# A nanobody against a phage head morphogenesis domain

The surface this nanobody covers combines helices, strands and loops, with exposed aromatic side chains alongside charged ones. It belongs to a phage head morphogenesis domain-containing protein from Candidatus Jettenia sp. AMX1.

Target: MADKEHKKYIQKLYKFFMENKDDRPYWQWIAIVDPSTCTQCKVLDGKVFYYNDPIWQKHLPPIHKGCRCRFRAYDHEDIKEKRLCVSKGEHYV

Starting nanobody: QVQLVESGGGLVQVGGSLRLSCVVSGSINDLYEIGWYRQAPGKRREMVADIESDGSTEYAGSVKGRFTISRDNAKKTSYLQMNNVKPEDTGVYYCRLPYKKTYWGQGTQVTVSS

Computed backbone of the complex, before any changes:
Amino acid sequence: MADKEHKKYIQKLYKFFMENKDDRPYWQWIAIVDPSTCTQCKVLDGKVFYYNDPIWQKHLPPIHKGCRCRFRAYDHEDIKEKRLCVSKGEHYV
Amino acid sequence: QVQLVESGGGLVQVGGSLRLSCVVSGSINDLYEIGWYRQAPGKRREMVADIESDGSTEYAGSVKGRFTISRDNAKKTSYLQMNNVKPEDTGVYYCRLPYKKTYWGQGTQVTVSS
């Protein structure tokens, strides 16, 4: 039940963010980090990738059963204000 | 079209409390995030608090532990509860909604007096 609900939420979020990619193209991986969180989600937590980075095709949450990860979209001003660095997904897969 | 209307600003004594509201109107899904920003005279606008669609929150260090952001999706409203206010909290408070483009409200004035 929780996995099915989370998958539906992520699918809606992906569609919404793709509609906004021209304005908000920077997507941040957000993990719920606790002892049950997989190593991959822990490594990705907080990382920002451009919306079309291949990582989103290969590792869009949920990446396993019980995955609670999501993502957050930013514009350029958000990246500057929050002092976030844009990463390349190839460095993490 | 999306519109944001802030309310609840006013005069508050140092150490007091005030609750701000931001009402979102228009045809919009429930996936948006809402932020509260403030601008004091002669200073740039700064982030105060954000709340995402799943209820996750983020606060500026200067307000952490004193301010609480919340949202009521049924009412399309975000609240900023300001407790133990200080003179440096004086300014115009704006809500921000990044939804296809970034929307801002017109702002509500908060003045902290001794």
């Amino acid at each position: 039940m929780a996995d099915k609900e989370h998958k539906k939420y992520i699918q809606k979020l992906y569609k919404f963010f793709m509609e906004n990619k021209d304005d908000r193209p920077y997507w941040q991986w957000i993990a719920i980090v606790d002892p049950s969180t997989c190593t991959q989600c822990k490594v990705l937590d907080g990382k920002v990738f451009y919306y079309n980075d291949p990582i989103w095709q290969k590792h869009l949450p949920p990446i396993h059963k019980g995955c609670r990860c999501r993502f957050r979209a930013y514009d350029h001003e958000d990246i500057k204000e929050k002092r976030l660095c844009v990463s390349k997904g190839e460095h993490y897969v | 079209q999306v519109q944001l209307v802030e309310s609840g600003g006013g005069l508050v004594q140092v150490g007091g409390s005030l609750r701000l509201s931001c009402v979102v109107s228009g045809s919009i899904n429930d996936l948006y995030e809402i932020g509260w920003y403030r601008q004091a005279p002669g200073k740039r606008r700064e982030m105060v608090a954000d709340i995402e669609s799943d209820g996750s929150t983020e606060y500026a260090g200067s307000v952490k532990g004193r301010f609480t952001i919340s949202r009521d999706n049924a009412k399309k409203t975000s609240y900023l509860q300001m407790n133990n206010v200080k003179p440096e909290d004086t300014g115009v408070y704006y809500c921000r909604l990044p939804y296809k483009k970034t929307y801002w409200g017109q702002g509500t004035q908060v003045t902290v007096s001794s």

All structures and outcomes here are computed, so real binding may differ. Numbering runs sequentially along each chain, without an antibody scheme. Every substitution is in the binder, and each mutant is made from and compared with the parent, the best design so far.

## The charged contacts and the Phe16 helix

Is R96H bad news for predicted binding?

Result: Yes, very bad news. In the parent, CDR3's Arg96 forms salt bridges with target Asp75 and Asp78, despite lying near the target's like-charged Arg24. The mutant cannot be placed reliably. Histidine is shorter and mostly neutral, so it probably cannot sustain those bridges.

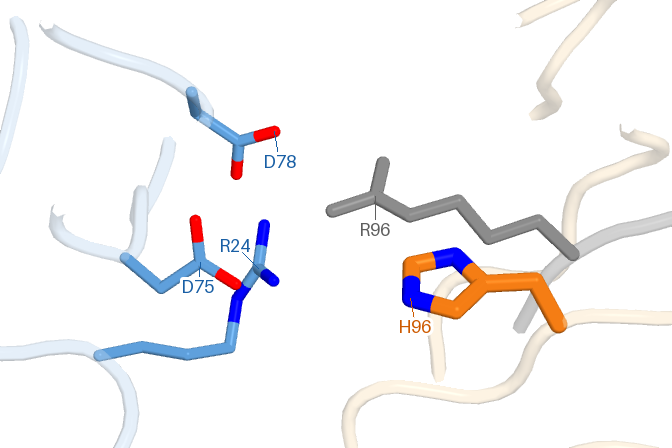
R96H beside target Arg24, Asp75 and Asp78, with the old side chain gray, the new one orange and target residues blue. In every panel, a dashed line is a polar contact in that particular model; the text follows the consensus of the predictions, so the two can differ.

Would L31V with K100Y help or hurt the modelled interaction?

Result: Hurt, badly. CDR1's Leu31 rests against target Lys12 and Phe16, while the backbone of CDR3's Lys100 hydrogen-bonds to target Asn20. No dependable pose emerges for the mutant. Valine may fall short of the helix, or tyrosine may disturb CDR3.

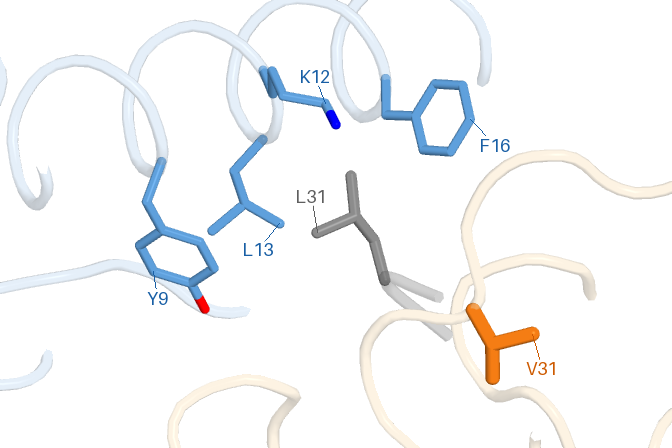
L31V with target Tyr9, Lys12, Leu13 and Phe16.

Does the mutant carrying E58Y and T102A have better predicted binding than the parent?

Result: No, it declines sharply. CDR2's Glu58 pairs with target Arg72 and Lys82, whereas CDR3's Thr102 only grazes target Arg24 and Asp75. The mutant's placement is uncertain. Losing the salt bridges may matter, but the substitutions are not tested separately.

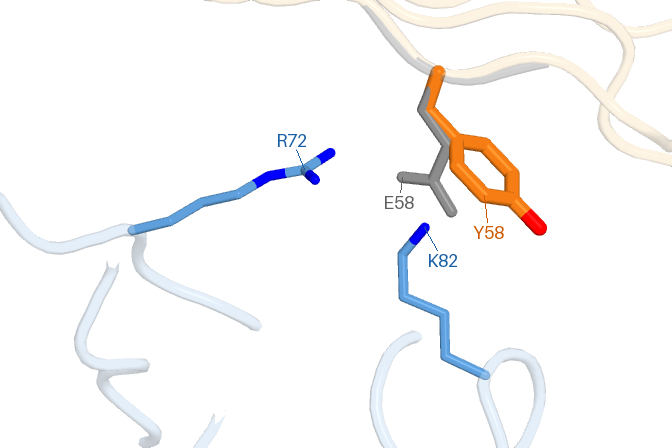
E58Y overlaid on the parent's pose, with target Arg72 and Lys82.

Are Y99W and K101G, both in CDR3, bad news for predicted binding?

Result: No, they are good news, and this mutant becomes the parent. Binder Tyr99 lies against target Phe16, and the larger tryptophan also reaches Glu19 and Asn20. Binder Lys101 only brushes target Asp23, whereas glycine makes a backbone hydrogen bond to it. Binder Ile28 gains contact with target Phe16 too. A broader ring and a more flexible backbone could both contribute.

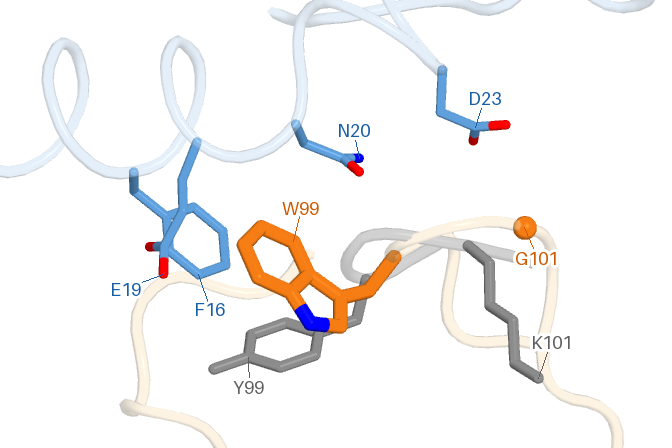
Y99W and K101G with target Phe16, Glu19, Asn20 and Asp23.

Would Y32F with P98D help or hurt the computed interaction?

Result: Hurt. CDR1's Tyr32 sits at the edge of target Phe16, and CDR3's Pro98 leans on target Arg24. Aspartate might seem a natural partner for arginine, yet the mutant has no trustworthy pose. Losing proline's rigidity or tyrosine's hydroxyl could be responsible.

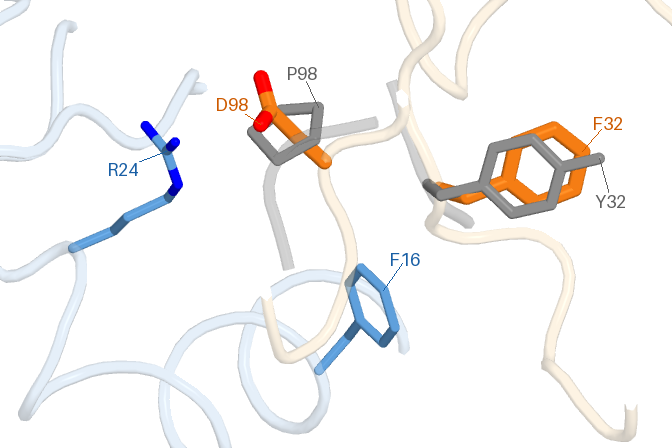
P98D and Y32F overlaid on the parent's pose, with target Phe16 and Arg24.

Does E58W alone improve predicted binding over the parent?

Result: No, it declines. Binder Glu58 gives up the charge that pairs with target Arg72 and Lys82, and the model cannot settle on a pose. In this parent, the ring apparently does not repay that loss.

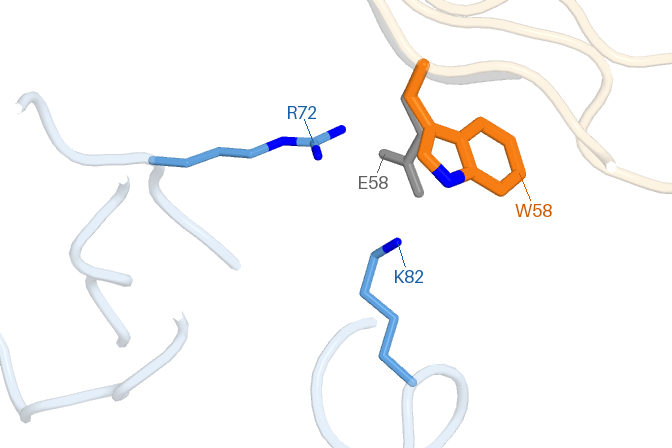
E58W overlaid on the parent's pose, with target Arg72 and Lys82.

Is P98Y with W99H bad news for modelled binding?

Result: Yes, and by a wide margin. Binder Pro98 meets target Arg24, while Trp99 covers target Phe16, Glu19 and Asn20. The mutant's position is unresolved. Histidine offers less nonpolar surface than tryptophan, and tyrosine may crowd the space proline occupies.

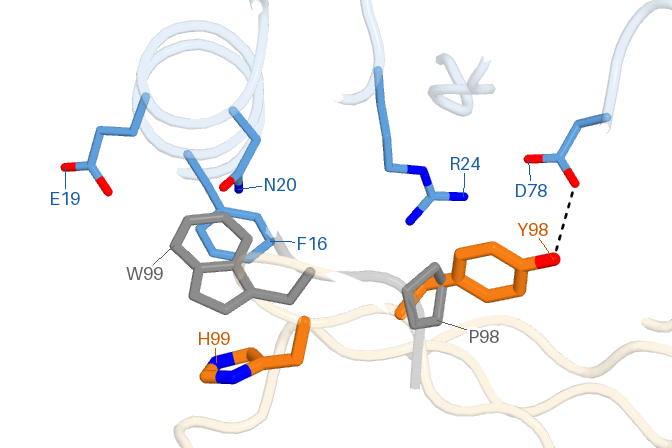
P98Y and W99H with target Phe16, Glu19, Asn20, Arg24 and Asp78.

Would L31I with G101Y help or hurt the predicted interaction?

Result: Hurt, severely. Binder Leu31 nestles against target Tyr9, Lys12 and Phe16, and the Gly101 backbone bonds to target Asp23. No reliable complex is found. Isoleucine, like valine, branches close to the backbone and may fit poorly, but tyrosine could equally upset CDR3.

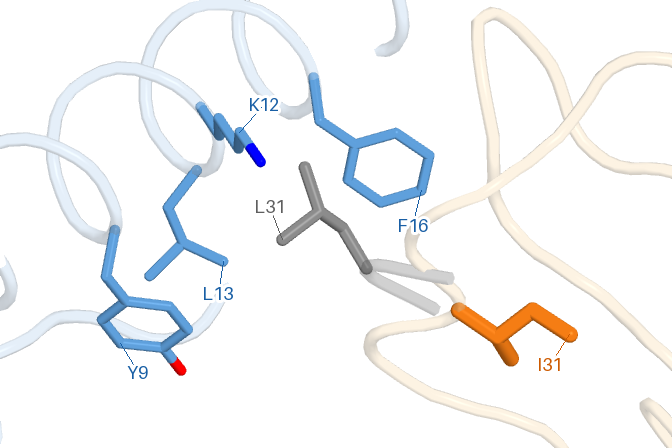
L31I with target Tyr9, Lys12, Leu13 and Phe16.

Is the N29K mutant expected to bind better than the parent?

Result: No, far worse. CDR1's Asn29 lies against target Phe16, and with lysine the pose becomes doubtful. A long, charged side chain may suit this hydrophobic spot poorly, or may alter the loop's shape.

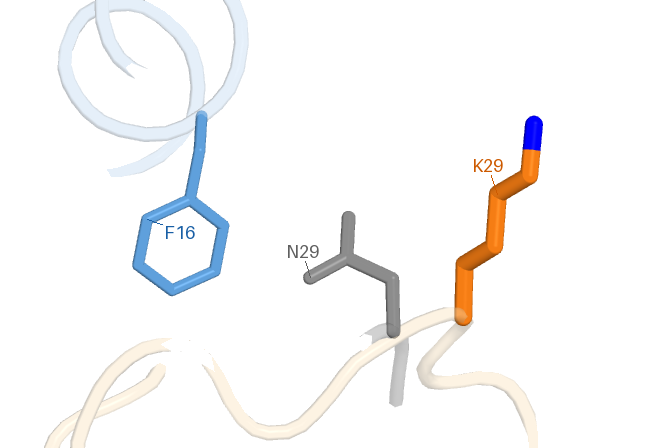
N29K beside target Phe16.

## CDR2, the basic patch and neighbouring contacts

Is D54N bad news for predicted binding?

Result: No, it is good news, and the substitution is carried forward. CDR2's Asp54 touches target Tyr9 and forms a salt bridge with target Arg70. Asparagine keeps the tyrosine contact but loses the bridge, so the contacts do not explain the gain. Perhaps a neutral amide sits more comfortably in an already acidic loop.

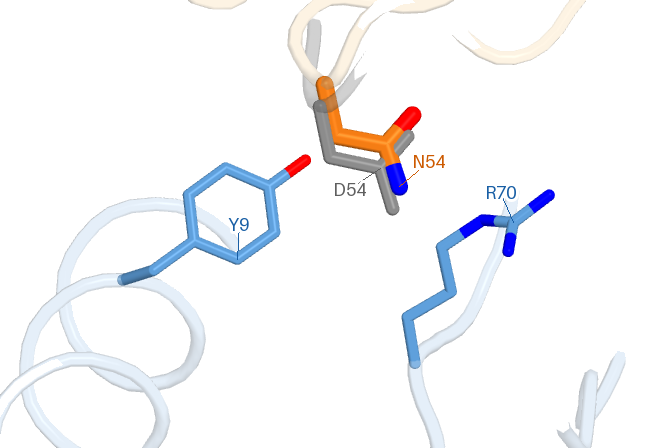
D54N with target Tyr9 and Arg70.

Would E58W together with P98A help or hurt the modelled interaction?

Result: Help, and both enter the parent. Binder Trp58 lies along target Lys82, replacing glutamate's bridges to Arg72 and Lys82. Binder Ala98 only skims target Arg24, where proline makes fuller contact.

The pose also shifts. Binder Glu33 gains a salt bridge to target Arg24, framework Tyr37 meets target Glu77, and framework Arg44 pairs with target Glu81. Binder Ile28 and Asn29 leave target Phe16, and Leu31 leaves target Tyr9. Since E58W alone scores as a setback in the earlier parent, its effect seems to depend on its surroundings, which now include Ala98 and Asn54.

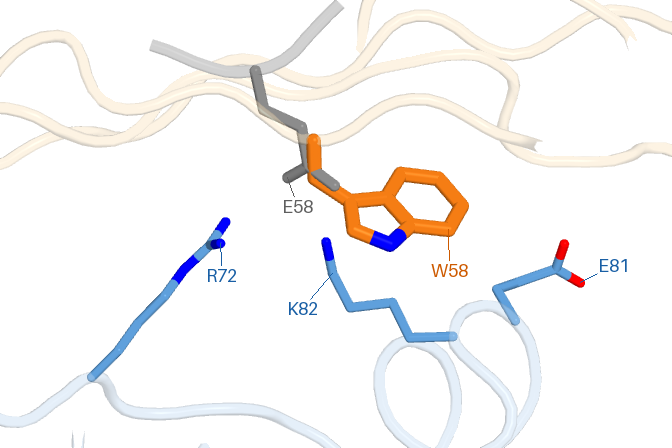
E58W with target Arg72, Glu81 and Lys82.

Do E52Y and T102F improve predicted binding over the parent?

Result: No, it falls steeply. CDR2's Glu52 bridges target Arg70 and Arg72 and lies against the latter, while binder Thr102 is marginal to target Asp23 and Asp75. The mutant lacks a credible pose. Removing an acid from between arginines is the likelier cause, though phenylalanine may contribute.

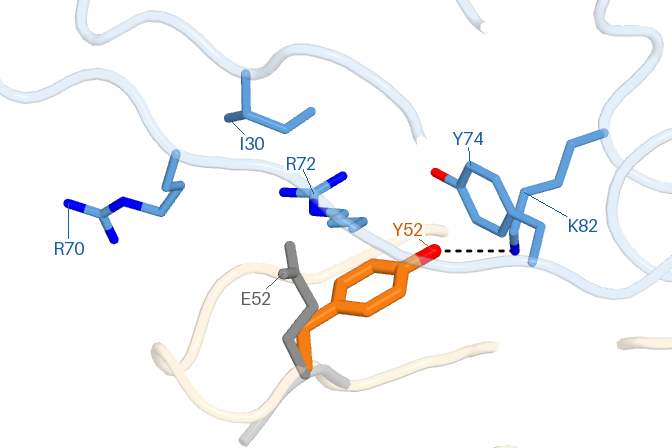
E52Y with target Ile30, Arg70, Arg72, Tyr74 and Lys82.

Are D50Q and E52S bad news for computed binding?

Result: Yes, very much so. CDR2's Asp50 pairs with target Arg72 and Lys82, and Glu52 with target Arg70 and Arg72. With both neutralized, the binder cannot be positioned with any assurance, probably because this basic patch needs opposing charge.

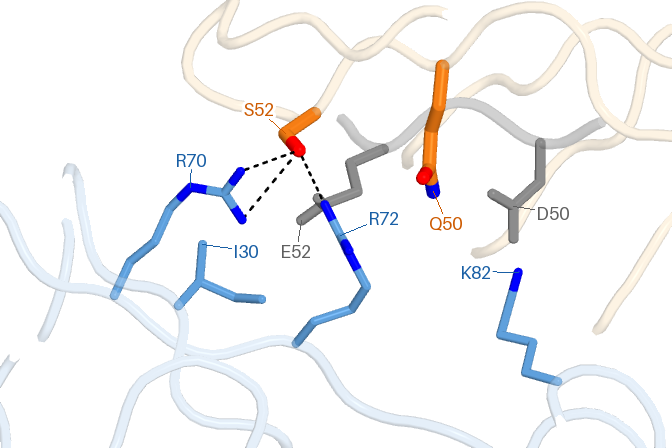
E52S and D50Q with target Ile30, Arg70, Arg72 and Lys82.

Would N54K with S56Q help or hurt the predicted interaction?

Result: Neither, really, so the parent stays. Binder Asn54 now only grazes target Tyr9 and Arg70, and the longer lysine lies against both. Binder Ser56 hydrogen-bonds to target Arg70, whereas glutamine contacts target Ile30 instead. Binder Glu52 also loses its bridge to target Arg72. Added packing may offset the lost polar contacts.

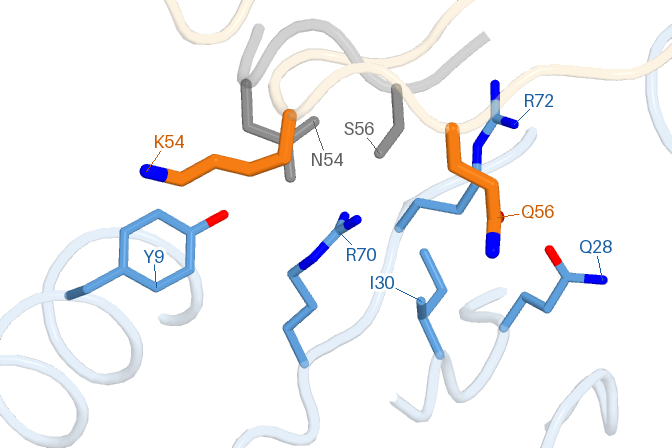
N54K and S56Q with target Tyr9, Gln28, Ile30, Arg70 and Arg72.

Does N54D with G101D give better modelled binding than the parent?

Result: No, it drops markedly. Binder Asn54 lightly touches target Tyr9 and Arg70, as Gly101 now does target Asn20 and Asp23. The mutant's pose is unreliable. N54D undoes an earlier gain, and an aspartate at 101 could repel target Asp23, so both may play a part.

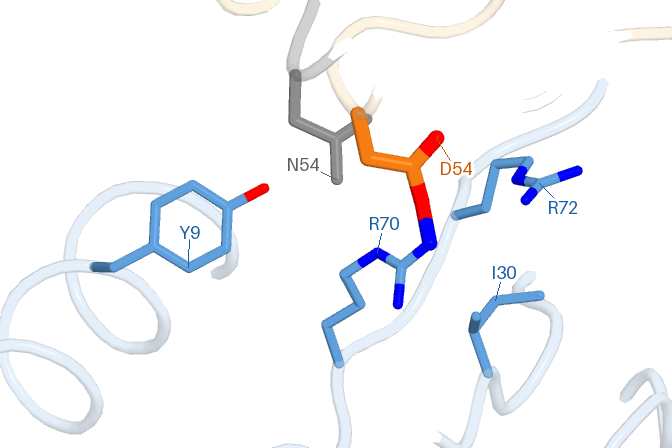
N54D with target Tyr9, Ile30, Arg70 and Arg72.

Is E52P with R96G bad news for predicted binding?

Result: Yes, extremely bad. The pair removes the charges linking binder Glu52 to target Arg70 and Arg72, and binder Arg96 to target Asp75 and Asp78. No convincing pose remains. Proline and glycine may also distort their loops.

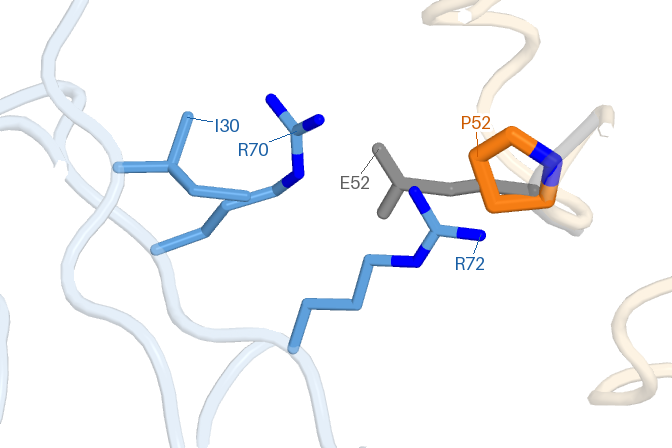
E52P overlaid on the parent's pose, with target Ile30, Arg70 and Arg72.

Would W58D help or hurt the computed interaction?

Result: Neither, and Trp58 is kept. Aspartate replaces the ring's packing against target Lys82 with a salt bridge. Binder Tyr37 and Arg44 lose their contacts with target Glu77 and Glu81, while binder Asp50 is relieved of its unfavorable closeness to target Asp78. These changes seem to balance.

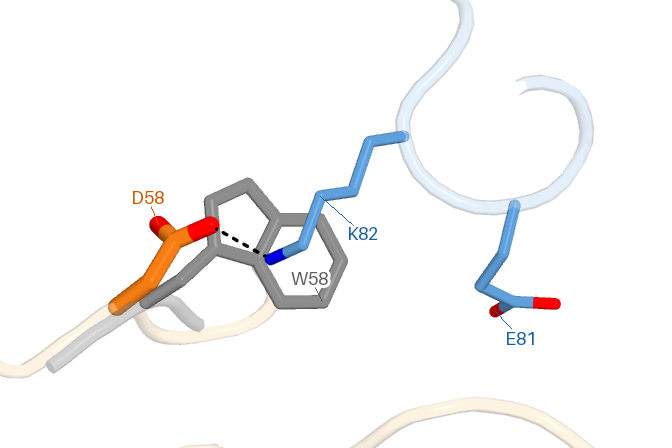
W58D with target Glu81 and Lys82.

Does D50Q alone improve predicted binding over the parent?

Result: No, it declines greatly. Binder Asp50 bridges target Arg72 and Lys82 but sits near target Asp78, another acid. Glutamine hydrogen-bonds to each, which looks attractive, while framework Met47 loses its backbone hydrogen bond to target Glu81. The salt bridges appear to be worth much more than relief from the repulsion.

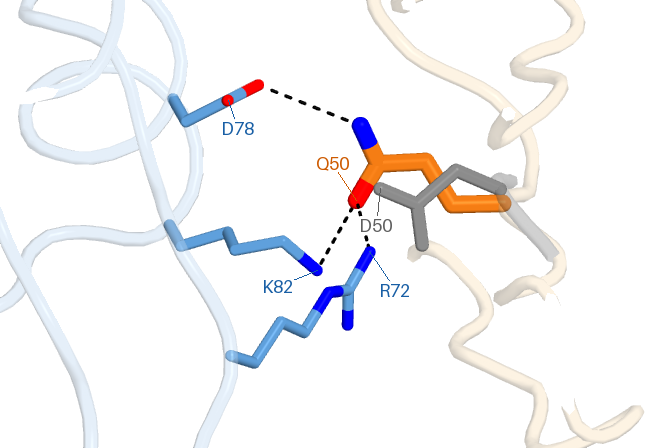
D50Q with target Arg72, Asp78 and Lys82.

Are S56K and W99P bad news for modelled binding?

Result: Yes, decidedly. Binder Ser56 hydrogen-bonds to target Arg70, and Trp99 rests on target Phe16. The mutant's placement is left in doubt. Lysine puts a positive charge near arginine, while proline removes the aromatic surface and constrains CDR3. Either could be costly.

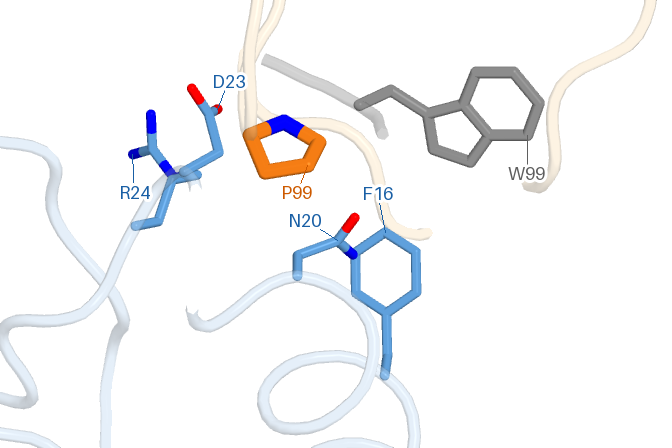
W99P overlaid on the parent's pose, with target Phe16, Asn20, Asp23 and Arg24.

## What the target wants from a binder

The best design carries D54N, E58W, P98A, Y99W and K101G. Its predicted binding is far better than the start's, with moderate confidence in the interface.

Best design: QVQLVESGGGLVQVGGSLRLSCVVSGSINDLYEIGWYRQAPGKRREMVADIESNGSTWYAGSVKGRFTISRDNAKKTSYLQMNNVKPEDTGVYYCRLAWKGTYWGQGTQVTVSS

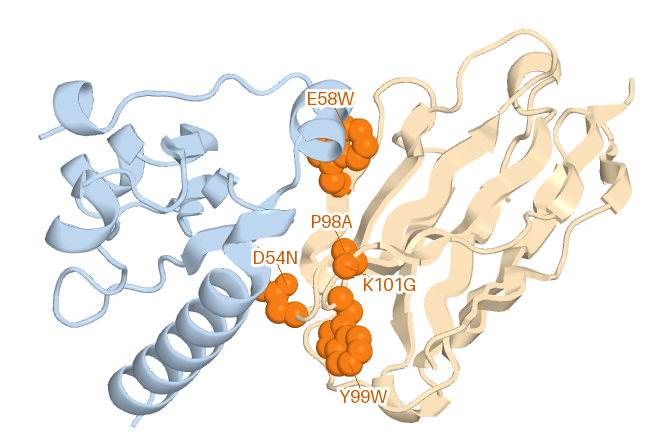
The whole final complex, with the target pale blue, the binder pale orange and side chains that differ from the start as orange spheres.

The predictions favor acids facing the target's basic patch: binder Asp50 against Arg72 and Lys82, Glu52 against Arg70 and Arg72, and Glu33 against Arg24 and Arg72. They also favor binder Arg96 opposite target Asp75 and Asp78. Positions 50 and 96 have the most direct support, from single substitutions.

Target Phe16 appears to want nonpolar cover, supplied by binder Leu31, Trp99 and Lys100 with its long hydrocarbon stem. Framework Tyr37, Arg44 and Met47 extend the modelled interface to target Glu77, Glu81 and Lys82.

Other positions depend more on context. Neutral asparagine is preferred to aspartate at binder position 54, near Ser56 and its hydrogen bond to target Arg70. In the shifted pose, position 58 accepts a ring or an acid against target Lys82. Small residues at 98 and 101 accompany gains, though neither is tested alone.

The predictions argue against removing the charges at binder positions 50, 52 and 96 or placing lysine at 29. Less directly, they discourage shrinking the ring at 99, replacing Leu31 with valine or isoleucine, and adding bulk or negative charge at 98 or 101.